Scientist: This site on a Fido domain-containing protein from the Terrabacteria group mixes carboxylates and lysines with hydrophobic side chains. How can a nanobody cover the greasy parts without stranding the charges?

The target is: MPPMPIEQMIKDDLDKILNLNIDVIDVTIELLLYVMKKQLFLDGNKRTAVIIANHYLISHGGGIIVVPAELVSEYKKLLILYYEDRSDDIKLFLKNKCWINV

The starting nanobody is: QVKLEESGGGSVQTGGSLRLTCAASGRTISGLSMGWFRQAPGKEREFVSGIFWSGSYTGYADSVKGRFTISRDNAKNTVDLQMNSLKPEDTAIYYCAANRDFASIYDEDDYDYWGQGTQVTVSS

Predicted starting complex, target first:
């Protein structure tokens, strides 16, 4: 198979994430972390990733992801471990501790 | 890096049961989607079963639905495949695999980490 251009790989990955046919919160978490880790935006990539992910989640009636103030330190630690390919625990942390579904 | 080691393979008669265990080390499987694939002699490797990182979704190949059950235990860092009502056509090398970045459990190309495989042989 010939190598694909980087832009096409990103489009293919995003399309795959958005079509996983699973719970919207789980899609949202994958989308959030993909945008964060791939650094798809030059400035404010983390802030932009949160906005995009929550827009997706809210528009599908799935609630919102918000890191409680008392858990921000743990969130930052888990995010660093995720960037370093040392742990994926941030996924269940976001779902179990940061997801407000009403 | 995660290292995956399969165990529980062996020989069994038609209609028998086996339980395969995939033990992960080096990191937790929390947040990894996990899958089982198999390869019979002279055939391409095929999807058997997968389980999403959240545990909320499982998938099975049509040929094993109703007979095989996948489960995960994040505390033990293991994924199991309970195989009941085994048939000779289930004879294959079974591979455990893990997908890190997103949750397509069906496509072998999405899996980044693979075990060495364990032989399952089902006699007539």
């Amino acid at each position: 198979m010939p190598p694909m251009p980087i832009e096409q790989m990103i489009k293919d990955d995003l399309d795959k994430i958005l079509n996983l046919n699973i719970d919207v919160i789980d899609v949202t978490i994958e989308l959030l972390l993909y945008v964060m880790k791939k650094q798809l935006f030059l400035d404010g990539n983390k802030r932009t990733a949160v906005i995009i992910a929550n827009h997706y989640l809210i528009s599908h009636g799935g609630g919102i992801i918000v890191v409680p103030a008392e858990l921000v330190s743990e969130y930052k630690k888990l995010l660093i471990l995720y960037y370093e390919d040392r742990s994926d625990d941030i996924k269940l942390f976001l779902k179990n501790k940061c997801w407000i579904n009403v | 890096q995660v290292k995956l080691e399969e165990s529980g393979g062996g020989s069994v008669q038609t209609g028998g049961s086996l339980r395969l265990t995939c033990a992960a080390s080096g990191r937790t499987i929390s947040g990894l989607s996990m899958g089982w694939f198999r390869q019979a002699p002279g055939k391409e490797r095929e999807f058997v079963s997968g389980i999403f990182w959240s545990g909320s979704y499982t998938g099975y190949a049509d040929s094993v639905k109703g007979r095989f059950t996948i489960s995960r235990d994040n505390a033990k860092n293991t994924v199991d495949l309970q195989m009941n009502s085994l048939k000779p056509e289930d004879t294959a090398i079974y591979y455990c695999a893990a997908n890190r970045d997103f949750a397509s459990i069906y496509d072998e190309d999405d899996y980044d980490y693979w075990g060495q495989g364990t032989q399952v042989t089902v006699s007539s």

Colleague: Each replacement offers a clue. All structures and shifts in binding here are computed from modelled interfaces, not measured. Numbering is sequential along each chain, with no antibody scheme.

Scientist: The binder's Phe102, in CDR3, rests against the target's Asp13, Lys16, Ile17 and Glu30. What does tyrosine in its place do?

Colleague: It is expected to reduce affinity sharply, and no reliable bound arrangement emerges. The added hydroxyl may be costly to bury.

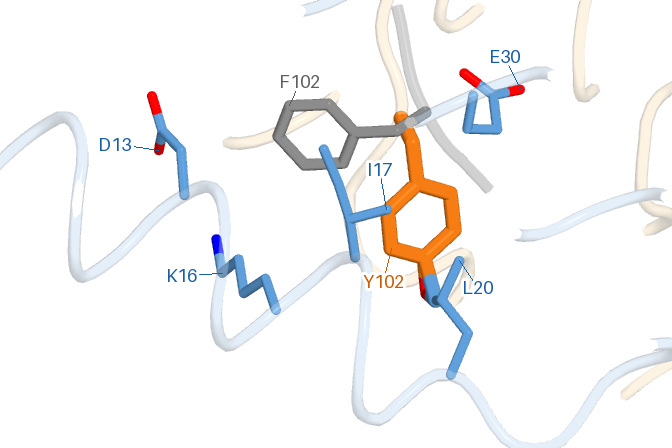
Tyrosine (orange) in place of Phe102 (gray), with target Asp13, Lys16, Ile17, Leu20 and Glu30 (blue). These views use one predicted model apiece and draw its polar contacts as dashes; only those that persist from model to model count as bonds in the text.

Scientist: And alanine in place of Gly31, in CDR1, whose backbone hydrogen-bonds to target Lys91?

Colleague: A large reduction in affinity is expected. The binder's placement becomes uncertain, perhaps because the loop needs glycine's flexibility or small size.

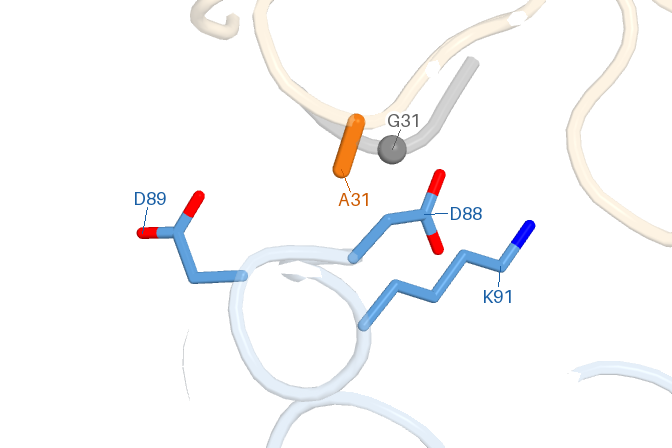
Alanine in place of Gly31, with target Asp88, Asp89 and Lys91.

Scientist: Arg27 in CDR1 forms a salt bridge with target Asp88 and a hydrogen bond to Asp85's backbone. What about isoleucine in its place?

Colleague: That is expected to reduce affinity greatly, leaving no dependable model of the complex. A hydrocarbon side chain can make neither interaction, which probably explains it.

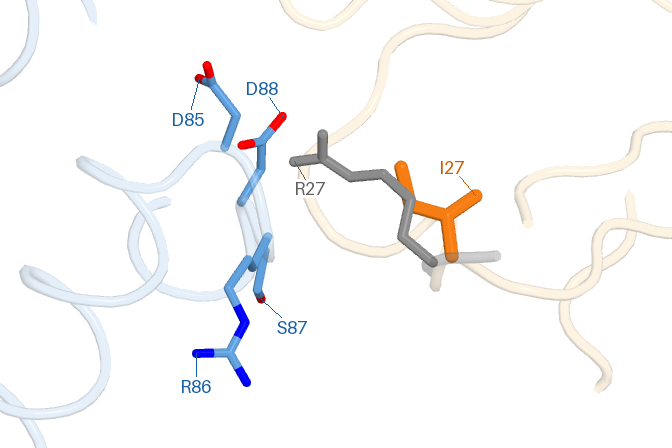
Isoleucine in place of Arg27, with target Asp85, Arg86, Ser87 and Asp88.

Scientist: What of glycine in place of Ser30, the CDR1 residue hydrogen-bonded to target Asp89?

Colleague: Expected affinity is about the same, so the starting design remains the current lead. Glycine only grazes target Asp89 and Leu92, suggesting the bond is dispensable.

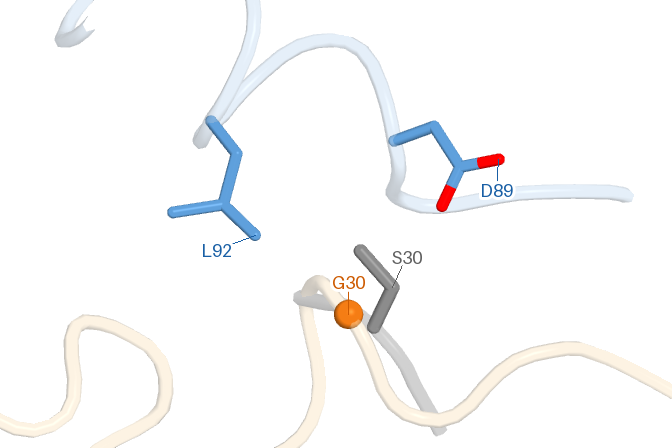
Glycine in place of Ser30, with target Asp89 and Leu92.

Scientist: Asn99 in CDR3 has no persistent contact with the target. How does glycine in its place fare?

Colleague: It is expected to enhance affinity and joins the current lead. Glycine makes no lasting contact either, and binder Arg100 loses its backbone hydrogen bond to target Lys91, so contacts don't explain the gain.

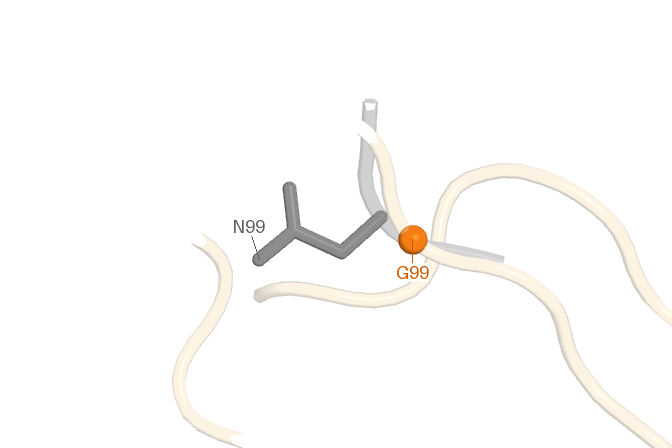
Glycine in place of Asn99, with no target residue near enough to draw.

Scientist: And valine in place of Ala103, which brushes target Leu20 from CDR3?

Colleague: Enhanced affinity is expected, and valine is kept. It still only brushes Leu20, but binder Arg27 now leans on target Arg86, while binder Arg100 meets target Tyr82 and hydrogen-bonds to its backbone. The benefit may come indirectly, through loop positioning.

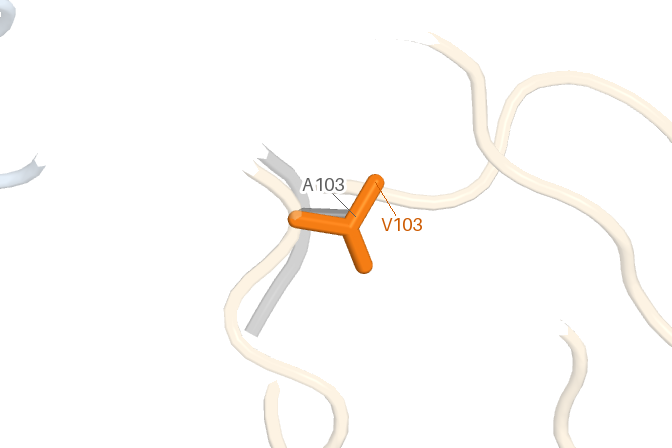
Valine in place of Ala103, with no target residue near enough to draw.

Scientist: Binder Phe102 now also touches target Tyr34, and its backbone hydrogen-bonds to target Glu30. What about tryptophan in its place?

Colleague: This replacement is expected to reduce affinity. Tryptophan keeps the backbone bond but stops packing against target Asp13 and Glu30. Packing on target Arg86 and Tyr82 also goes, as does binder Tyr113's hydrogen bond to target Asp85. Taken with tyrosine, this suggests a pocket sized for phenylalanine.

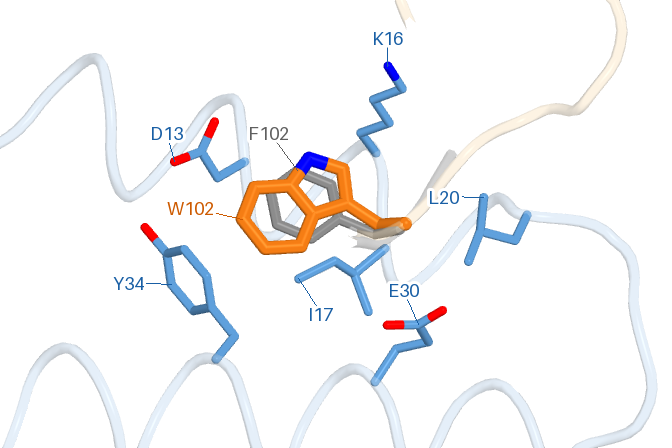
Tryptophan in place of Phe102, with target Asp13, Lys16, Ile17, Leu20, Glu30 and Tyr34.

Scientist: Binder Arg27 now pairs with both Asp85 and Asp88 on the target. What happens with glutamate in its place?

Colleague: Expected affinity falls steeply, and the binder finds no convincing position. Those aspartates probably repel glutamate, and the isoleucine trial suggests that losing arginine is already costly.

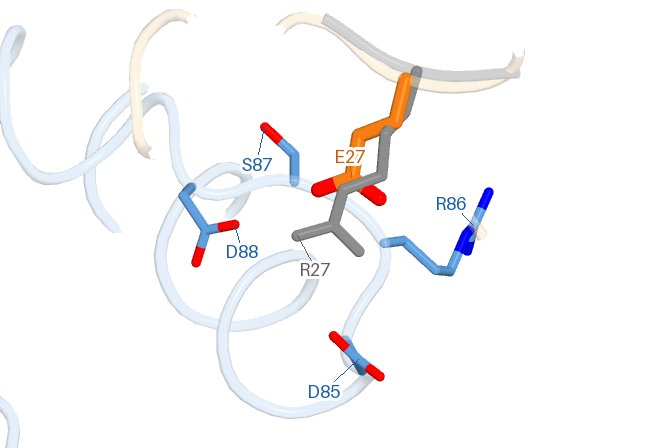
Glutamate in place of Arg27, overlaid on the earlier pose, with target Asp85, Arg86, Ser87 and Asp88.

Scientist: Trp53 in CDR2 lies against target Asp26, Ile29, Lys91 and Leu92 and hydrogen-bonds to Glu30. And valine in its place?

Colleague: It is expected to reduce affinity severely, with no trustworthy complex to inspect. Valine presumably cannot fill the space, and it lacks the indole's hydrogen-bond donor.

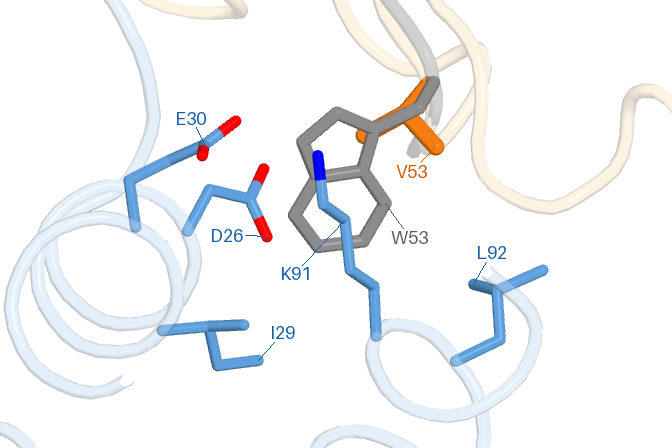
Valine in place of Trp53, overlaid on the earlier pose, with target Asp26, Ile29, Glu30, Lys91 and Leu92.

Scientist: How about leucine in place of binder Ser30, with its hydrogen bond to target Asp89?

Colleague: A large loss of affinity is expected. Leucine presses against Asp89 without that bond, binder Arg100 stops packing on target Tyr82, and binder Tyr113 loses its bond to target Asp85. Since glycine is tolerated, greasy bulk beside a carboxylate is the likelier problem.

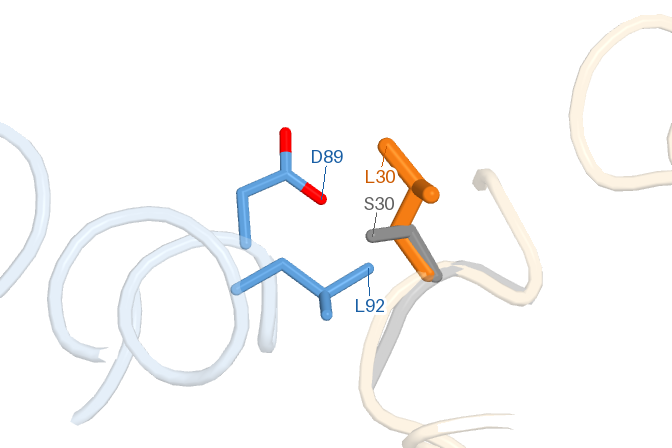
Leucine in place of Ser30, with target Asp89 and Leu92.

Scientist: Tyr57 in CDR2 sits against target Ile22. What does serine in its place do?

Colleague: Serine is expected to enhance affinity and is carried forward. It only skims target Asn21 and Ile22, but binder Ser56 gains a hydrogen bond to target Asp23. Removing the ring may let the loop settle closer.

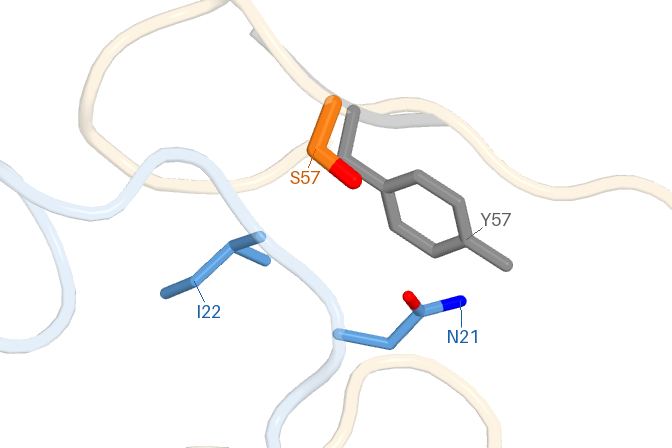
Serine in place of Tyr57, with target Asn21 and Ile22.

Scientist: And lysine in place of Phe52, which contacts target Ile22, Asp26 and Glu30 from CDR2?

Colleague: That is expected to reduce affinity. Lysine retains only Ile22, although binder Phe102 picks up target Leu20. It forms no salt bridge with the nearby acids, so its charge may be partly buried without compensation.

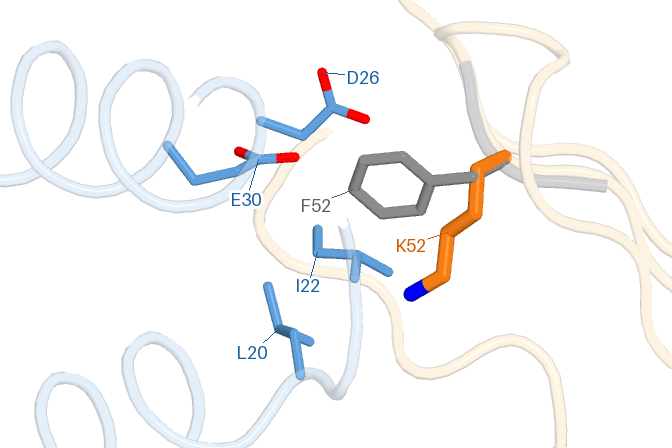
Lysine in place of Phe52, with target Leu20, Ile22, Asp26 and Glu30.

Scientist: Arg100 in CDR3 salt-bridges target Asp85 and Asp88, close to the like charge of Lys37. It also hydrogen-bonds to target Tyr82's backbone and, through its own backbone, to Lys91. What about phenylalanine in its place?

Colleague: Affinity is expected to drop greatly, and the binding geometry is unresolved. Leaving the aspartates without this positive partner is a plausible cause.

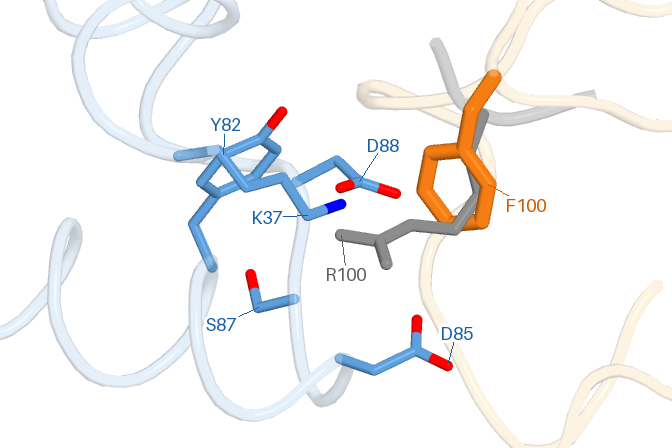
Phenylalanine in place of Arg100, overlaid on the earlier pose, with target Lys37, Tyr82, Asp85, Ser87 and Asp88.

Scientist: What of threonine in place of binder Phe52, whose ring still meets target Ile22, Asp26 and Glu30?

Colleague: This is expected to enhance affinity and enters the current lead. Threonine hardly reaches Ile22, so added contact isn't the explanation. The position may prefer a compact, neutral residue to either a ring or a long, charged chain.

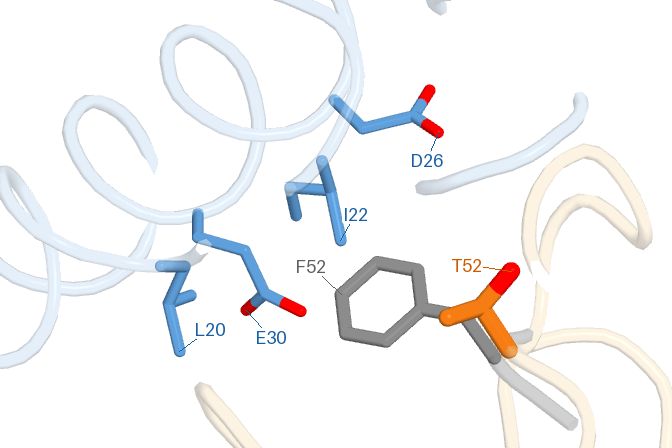
Threonine in place of Phe52, with target Leu20, Ile22, Asp26 and Glu30.

Scientist: Ser56 in CDR2 hydrogen-bonds to target Asp26. And asparagine in its place?

Colleague: Expected affinity is essentially unchanged, so serine stays. Asparagine bonds to target Asp23 instead, apparently an even trade.

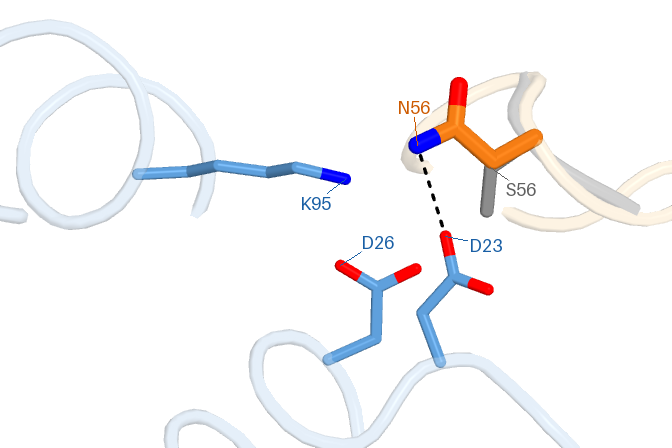
Asparagine in place of Ser56, with target Asp23, Asp26 and Lys95.

Scientist: How does leucine fare in place of binder Arg100, still paired with target Asp85 and Asp88?

Colleague: It is expected to reduce affinity sharply. The backbone bond to target Lys91 survives, but the salt bridges vanish, along with one between binder Asp101 and target Lys37. As with phenylalanine, hydrophobic bulk seems no substitute for charge.

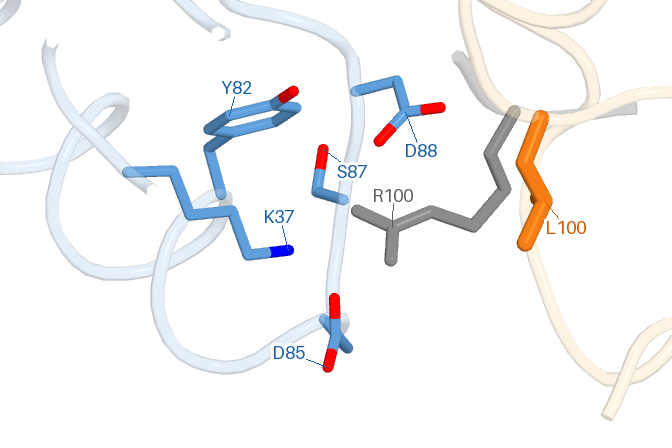
Leucine in place of Arg100, with target Lys37, Tyr82, Asp85, Ser87 and Asp88.

Scientist: Which design comes out best overall?

Colleague: The one with threonine in place of Phe52, serine in place of Tyr57, glycine in place of Asn99 and valine in place of Ala103. Together they are expected to enhance affinity greatly over the start, and the interface is confidently predicted.

Its sequence is: QVKLEESGGGSVQTGGSLRLTCAASGRTISGLSMGWFRQAPGKEREFVSGITWSGSSTGYADSVKGRFTISRDNAKNTVDLQMNSLKPEDTAIYYCAAGRDFVSIYDEDDYDYWGQGTQVTVSS

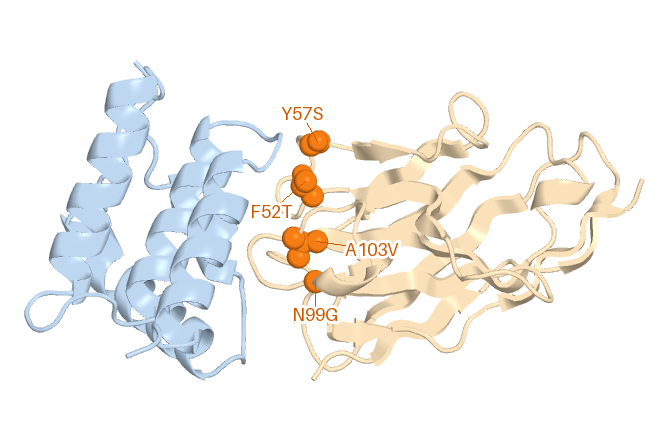
The final complex, with the target pale blue, the binder pale orange and the changed side chains as orange spheres.

Scientist: So what does this target want from a binder?

Colleague: The predictions favor arginine at binder positions 27 and 100, facing target Asp85 and Asp88. They favor tryptophan at 53, covering target Ile29 and Leu92 while bonding to Glu30, and phenylalanine at 102 against target Ile17 and Tyr34. Around these, binder serines hydrogen-bond to target Asp26 and Asp89, and binder Asp101 and Asp110 pair with target lysines, though no trial varies those binder aspartates.

Elsewhere on the binder, they favor small polar residues at 52 and 57, glycine at 31 and 99, and valine at 103, even where these make little contact. They argue against removing either arginine's positive charge, shrinking Trp53, enlarging Phe102, or placing hydrophobic bulk at 30 or lysine at 52.